Designing a minibinder against L-fucose mutarotase

The target was L-fucose mutarotase from the Terrabacteria group.

Target sequence: MLYGPMTHPQFLRALAAAGHGSKILLADANYPHTTGVNPRCELISLNLAPGLLDVSQVLDVLKRTIPIERAEIMTPAPDADPVEIPIHDEFRAALPGVEFGEISRWDFYDAAREENVGIIVATGEQRLYGNLLLTVGVRQPGE

Starting binder, 75 residues: DEILERLTKLVRKAVRENVDEEYVEEVIDAFEFLLDFFKGDEKLRRRILEVASNASEDEFMRMYESIENFRLLAQ

Structure prediction before any mutation:
């Protein structure tokens, strides 16, 4: 981790504390950012405007900062009408070699409240089902 | 760069009131970072300018804070 002249200690502390197996939620604009996570989860606001920043823009930066070993996407509730969710293809393309899991909408809220979800990043992502739950991987020596 | 020049004027207008010039420069530098990060995406760069141009003072400063968070993430 590199420090810059505009370092925010709380954010860097949260990232540094995000050890192997902890999780980071990249939340779309419809996600309840304050009530859909556990009380200890750190909220990082990156939602400048509707659609800005989107989850893929944040992911592109975050994946260069931390190792990611697993990604979990939100799927519609079991009783919802089938829909195409092209943002999920975008996520898979952005994370080659990363294991993907699917969590239905209501179970996703439960997963996002688990104690190992330490950070929620609020984005301006407008596409539906754009929530992405990332599991921090192992930092290898020399990487 | 036309977009950066216009954003610079917006920053100076939005934060000029009883504000340290060093702080004004930090806000300008944050927006410059964001525009440079998205160089080559002219539609997005103009969207950033549009949002900033229509923002209230409080909204503008929240944009600044979000850009700083993004910059920290990008390091």
């Amino acid at each position: 981790m590199l420090y810059g002249p505009m370092t925010h200690p709380q954010f860097l502390r949260a990232l540094a504390a995000a050890g192997h197996g902890s999780k980071i939620l990249l939340a779309d604009a419809n996600y309840p950012h304050t009530t859909g996570v556990n009380p200890r989860c750190e909220l990082i606001s990156l939602n400048l405007a509707p659609g800005l920043l989107d989850v893929s823009q944040v992911l592109d930066v975050l994946k260069r900062t931390i190792p990611i070993e697993r990604a979990e996407i939100m799927t519609p509730a079991p009783d919802a009408d089938p829909v195409e969710i092209p943002i999920h293809d975008e996520f898979r393309a952005a994370l080659p070699g990363v294991e993907f899991g699917e969590i239905s909408r209501w179970d996703f809220y439960d997963a996002a409240r688990e104690e190992n979800v330490g950070i929620i990043v609020a984005t301006g992502e407008q596409r539906l089902y754009g929530n992405l739950l990332l599991t921090v991987g192992v930092r290898q020596p020399g990487e | 760069d036309e977009i950066l020049e216009r954003l610079t004027k917006l920053v100076r207008k939005a934060v000029r009131e009883n504000v340290d010039e060093e702080y004004v420069e930090e806000v300008i530098d944050a927006f410059e970072f964001l525009l440079d990060f998205f160089k080559g995406d002219e539609k997005l760069r103009r969207r950033i300018l549009e949002v900033a141009s229509n923002a209230s003072e409080d909204e503008f400063m929240r944009m600044y804070e979000s850009i700083e968070n993004f910059r920290l993430l990008a390091q």

All structures here were modeled, and the effects on binding are estimates that have not been tested by experiment.

The first step, L73->W in binder helix 4, was predicted to weaken binding relative to the starting design, which stayed the template (the best design so far). L73 had rested against target F11 and V61, with a backbone hydrogen bond to target T65. The tryptophan variant could not be placed reliably, so poor accommodation of the larger ring is only a possible explanation.

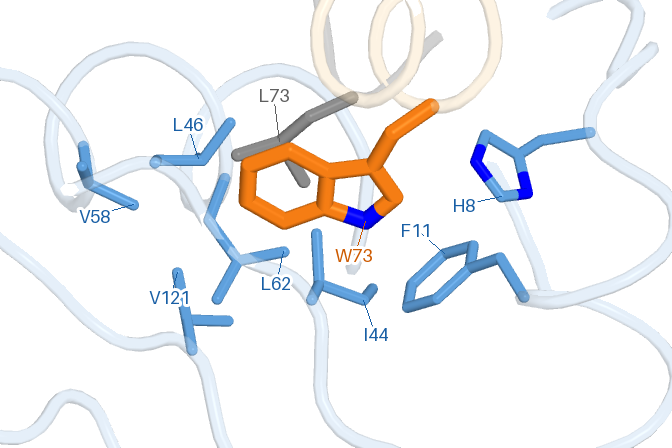
L73->W with target H8, F11, I44, L46 and L62, showing the old side chain in gray, the new one in orange and target residues in blue. The close-ups each come from a single predicted structure, whose polar contacts are dashed; the text follows the consensus of the predictions, so the two can differ.

R47->L, in helix 3, underperformed the template in silico and was dropped. The arginine had only grazed A49 and P50 in a target loop, and the leucine variant gave no trustworthy model of the complex. Such light contacts do not explain the loss.

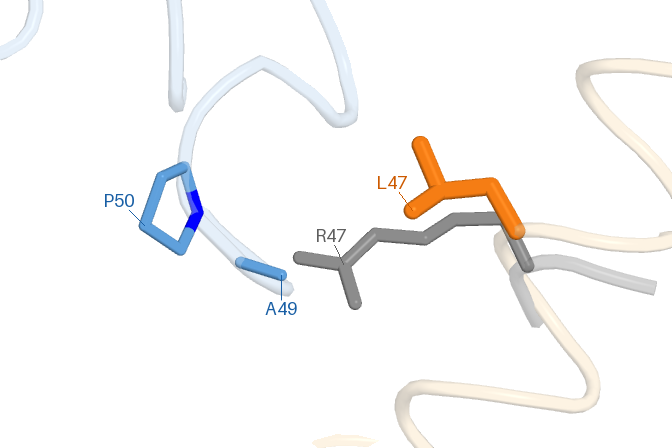
R47->L beside target A49 and P50.

The swap L44->T, also in helix 3, was predicted to strengthen binding and became part of the template. Leucine had packed against target L52, whereas threonine lightly touched both L52 and Q57. Since the design improved with less packing, a small polar side chain may suit this spot, where a hydrophobic target residue lies next to a polar one.

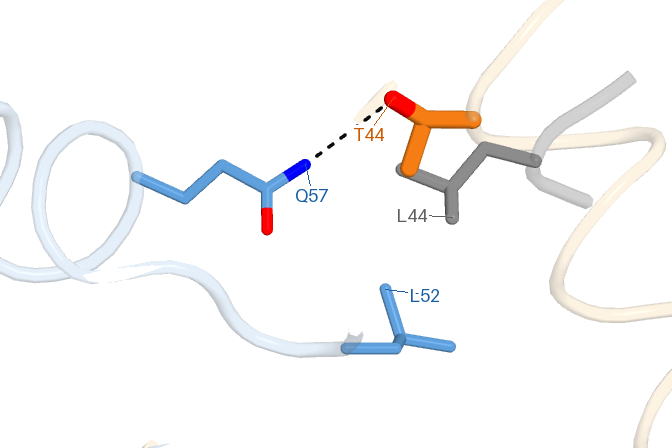
L44->T with target L52 and Q57.

With S66->V in helix 4, the design outperformed the template in silico by a wide margin, and the swap was carried forward. Serine had hydrogen-bonded to the backbone of target S45 and lain against target L46 and L48. Valine gave up that bond and packed against all three residues, while binder R62 gained a hydrogen bond to the backbone of target N47. A compact, branched hydrocarbon probably matched the two leucines better than a hydroxyl did.

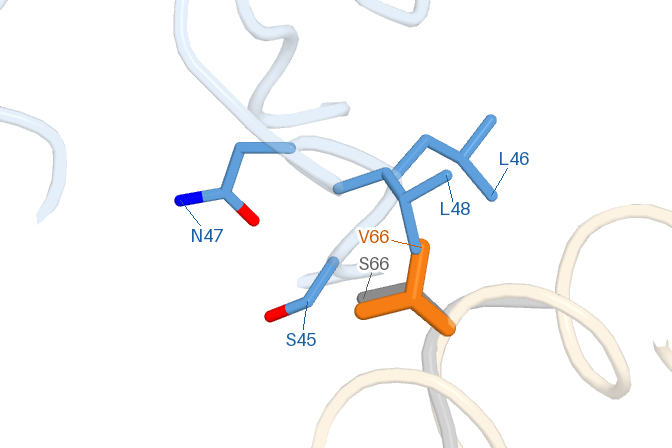
S66->V against target S45, L46, N47 and L48.

M61->A and V66->N, made together in helix 4, were predicted to weaken binding, and neither was kept. Binder position 61 had no consistent target contact before or after. N66 still lay against target S45, L46 and L48 and added a hydrogen bond to the backbone of target N47, but binder M63 lost its contact with target L48. A polar amide may be costly beside these leucines, although the effects of the two swaps could not be separated.

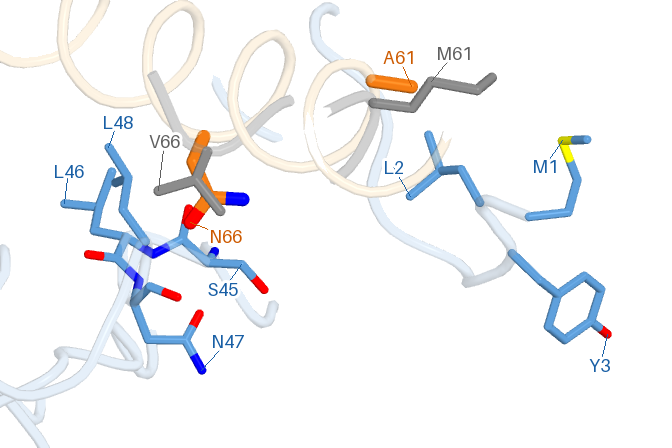
V66->N and M61->A with target M1 to Y3 and S45 to L48.

L72->A in helix 4 left predicted binding about the same, so the template kept leucine. L72 had contacted target H8 and F11. Alanine contacted target H8 and L12, and binder L73 picked up target L62. The new contacts may have made up for the shorter side chain.

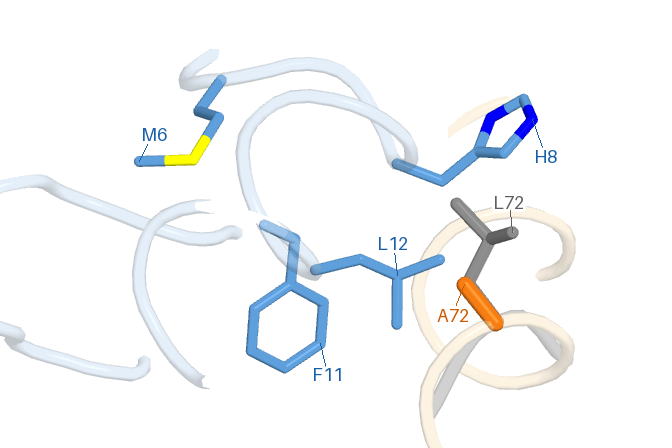
L72->A near target M6, H8, F11 and L12.

The next step paired Y64->W with E65->H in helix 4 and performed on a par with the template in silico, so neither was adopted. Y64 had made no lasting target contact, and tryptophan merely brushed target G4. At binder position 65, glutamate's packing against target G4 gave way to a hydrogen bond from histidine to the backbone of target Y3. These changes near the target's N terminus brought no net benefit.

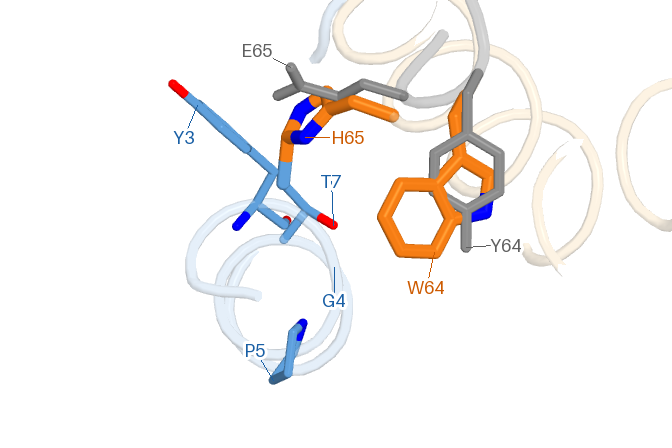
E65->H and Y64->W with target Y3, G4, P5 and T7.

V66->Y in helix 4 underperformed in silico, and valine stayed. Tyrosine touched target N47 as well as the S45, L46 and L48 that valine had covered. However, binder R62 lost its hydrogen bond to the target N47 backbone, and binder M63 came away from target L48. The large ring seems to have made its contacts at its neighbors' expense.

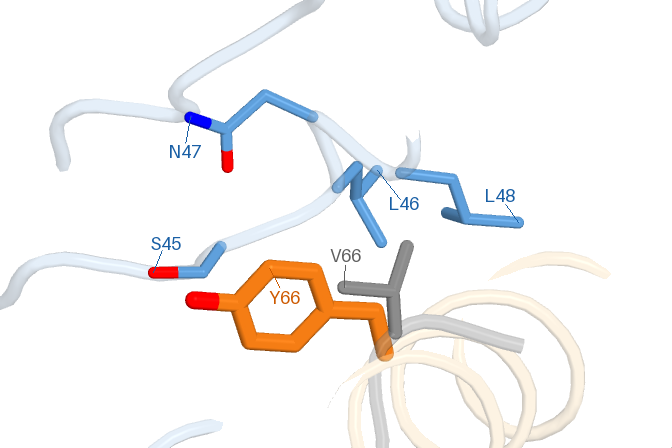
V66->Y along target S45 to L48.

Two swaps in helix 1, L7->T and L10->A, were together predicted to strengthen binding, and both entered the template. Neither position had a stable contact with the target before or after, so the contacts do not account for the gain. Smaller side chains might have altered how the binder's helices settled together, but neither swap was tested alone.

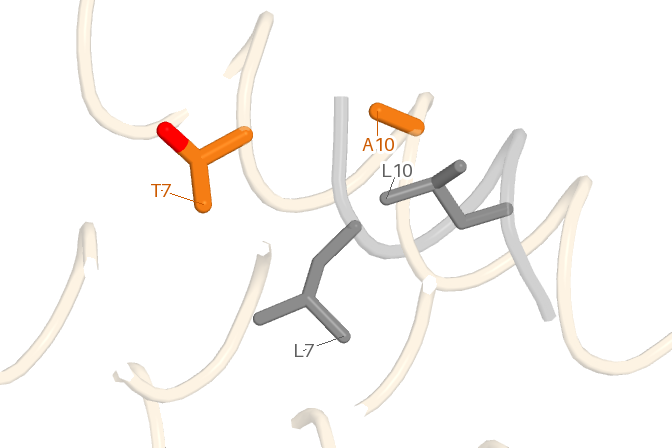
L7->T and L10->A, with the old binder laid onto the new pose and no target residue close enough to draw.

Combining N69->W and L72->S in helix 4 was predicted to weaken binding, and the pair was discarded. N69 had hydrogen-bonded to the backbone of S45 in a target strand. Tryptophan instead spread over target P5, M6, T7, F11 and I44 and bonded to the M6 backbone. S72 kept leucine's contact with target H8 but not with F11. Binder A74 reached target V61, while binder V66 lost target S45 and N47. Helix 4 may have shifted away from the strand, though the loss cannot be assigned to either swap.

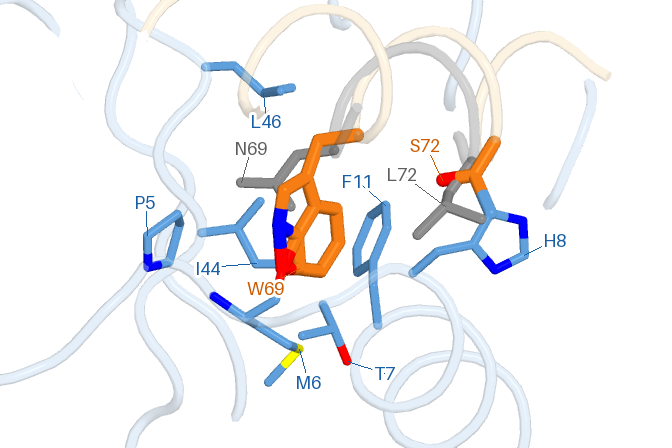
N69->W and L72->S among target P5 to H8, F11, I44 and L46.

V51->A in helix 3 made no appreciable difference in silico and was not retained. Valine had sat against target A49, which alanine only just reached. Binder R47 meanwhile moved its hydrogen bond from the backbone of target P50 to that of G51, which suggests that the helix could hold this loop in more than one way.

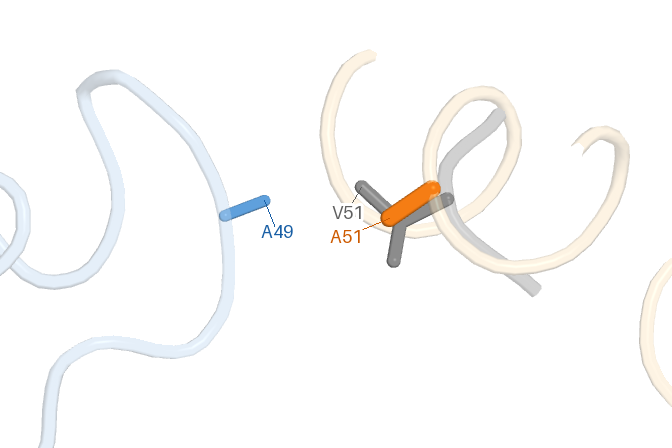
V51->A opposite target A49.

Predicted binding was also essentially unchanged by E17->K, in helix 1, and the template kept glutamate. Neither side chain engaged the target in a sustained way, which probably explains why reversing the charge mattered so little.

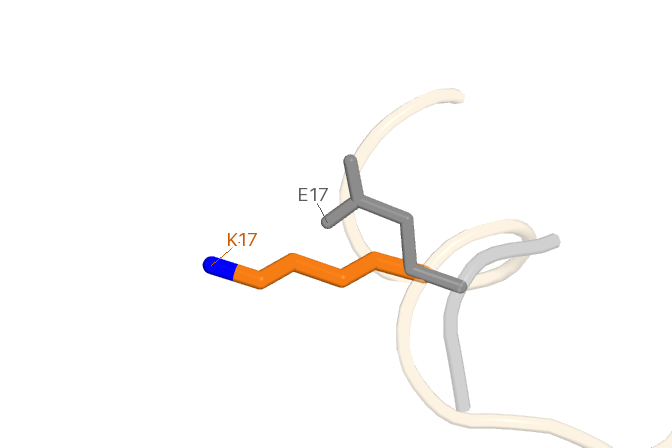
E17->K, with no target residue near enough to be shown.

I67->V in helix 4 roughly matched the template in silico and was not carried forward. Isoleucine had packed against target L48, and valine, one carbon smaller, only skimmed it. Binder N69 gained a hydrogen bond to target H8, and binder L73 exchanged target V61 for M6 and H8. That rearrangement may have offset the looser packing.

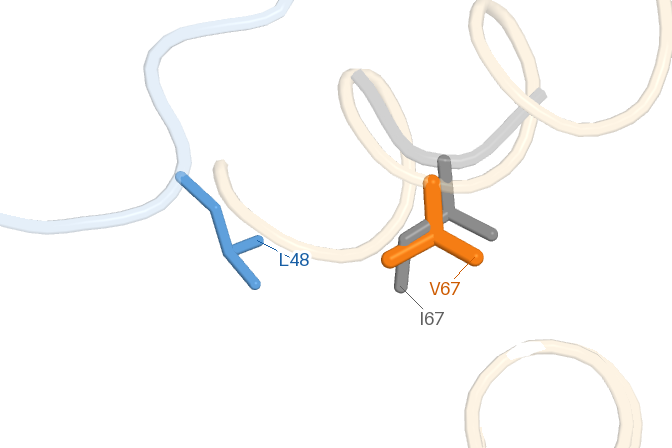
I67->V next to target L48.

The swap E65->R in helix 4 was about neutral for predicted binding, leaving the template as it was. Glutamate had lain against target G4 and P5, whereas arginine found no regular partner. Binder N69 again bonded to target H8, and binder L73 again moved from target V61 to M6 and H8. The contact at position 65 appeared dispensable.

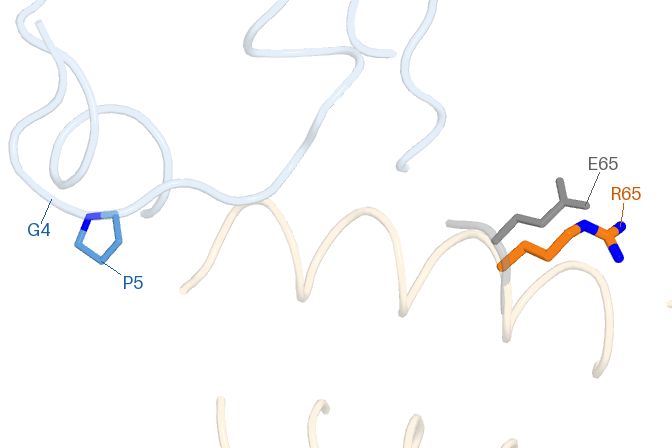
E65->R with target G4 and P5.

T44->Y in helix 3 was predicted to weaken binding sharply and was rejected. In the template as it then stood, T44 hydrogen-bonded to target Q57. Tyrosine packed against target L52 and Q57 and bonded to target D54 instead. Binder A74 gained target V61, and binder V66 lost target N47. With both leucine and tyrosine faring worse than threonine, bulk here may have disturbed how the rest of the binder sat.

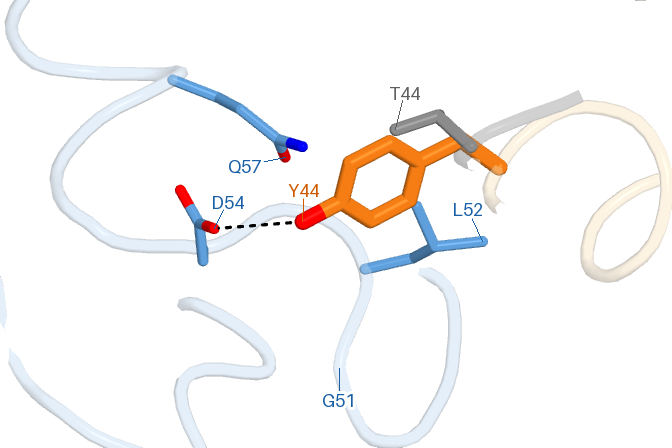
T44->Y with target G51, L52, D54 and Q57.

N69->W together with L73->D, both in helix 4, greatly underperformed in silico, and neither was kept. In the template, N69 bonded to the target S45 backbone and L73 lay against target F11, V61 and L62. The variant's placement was too uncertain for new contacts to be read. Burying a carboxylate in that hydrophobic patch would be expected to be costly, but W69 had also been part of an earlier losing pair and may have contributed.

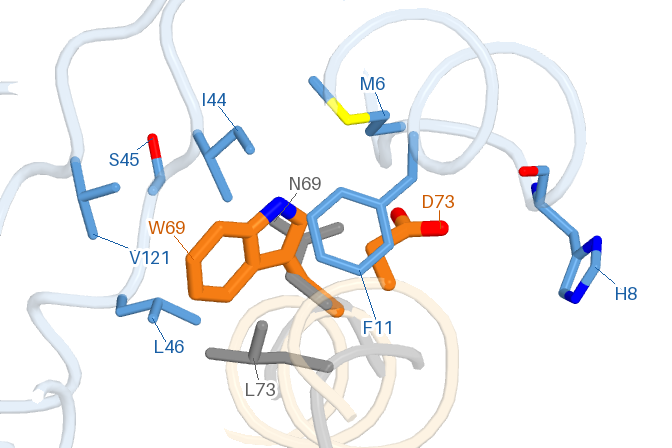
L73->D and N69->W, with the variant laid onto the earlier design's pose near target M6, H8, F11, I44, S45 and L46.

L73->W in helix 4, repeated on the updated template, was again predicted to weaken binding, so leucine remained. This time the complex could be modeled. Tryptophan kept leucine's contacts with target F11, V61 and L62, added target M6, I44, L46, V58 and V121, and hydrogen-bonded to the V58 backbone. Binder N69 gained a bond to target H8 and binder A74 touched target V61, but binder V66 lost target S45 and N47. Fitting the ring in may have compromised the seating of helix 4 around position 66.

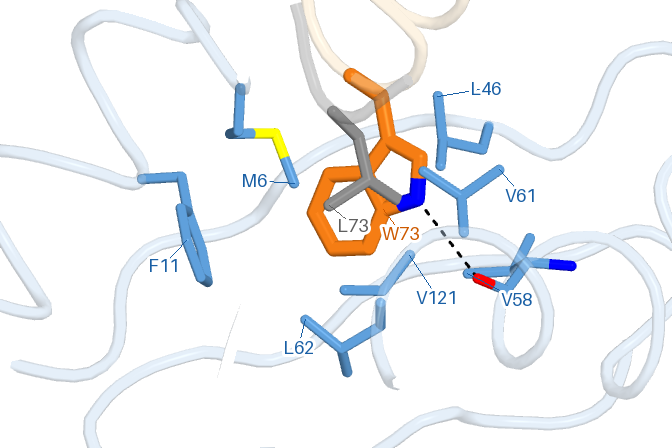
L73->W among target M6, F11, L46, V58, V61, L62 and V121.

The best design overall carried L7->T, L10->A, L44->T and S66->V. It far outperformed the starting binder in silico, and its interface was modeled with confidence.

Final sequence: DEILERTTKAVRKAVRENVDEEYVEEVIDAFEFLLDFFKGDEKTRRRILEVASNASEDEFMRMYEVIENFRLLAQ

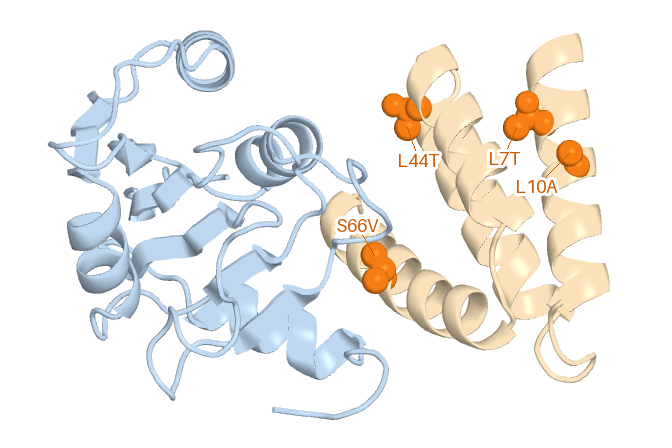
The whole final complex, with the target in pale blue, the binder in pale orange and the side chains that differ from the start as orange spheres.

The predictions favored a largely hydrophobic interface carried by binder helix 4. A compact nonpolar side chain suited position 66, where valine covered target S45 to L48 and gave the one large gain. Binder M63 and I67 joined it on target L48, and binder F70 spanned target L46, L53 and V61. Leucine was preferred at position 73, against target F11, V61 and L62, while binder N69 supplied a hydrogen bond to the target S45 backbone. From helix 2, the aromatic F37 met target V61 and F38 met target L53 and Q57, although these two, like M63 and F70, were never varied.

In helix 3, the predictions favored polar residues: a small threonine at position 44, bonded to target Q57, and arginine at 47, bonded to the target P50 backbone and lying against target L52. They also favored the smaller pair T7 and A10 in helix 1, away from the target. Binder positions 17, 51, 64, 65, 67 and 72 each tolerated at least one swap. The models argued against large aromatic rings at 44, 66 and 73 and against leucine at 47. On the weaker evidence of paired swaps, they also disfavored asparagine at 66, tryptophan at 69 and aspartate at 73. Several losing variants added contacts of their own while loosening the binder's hold on target S45 to L48, so preserving that fit appeared to matter more than touching more of the target.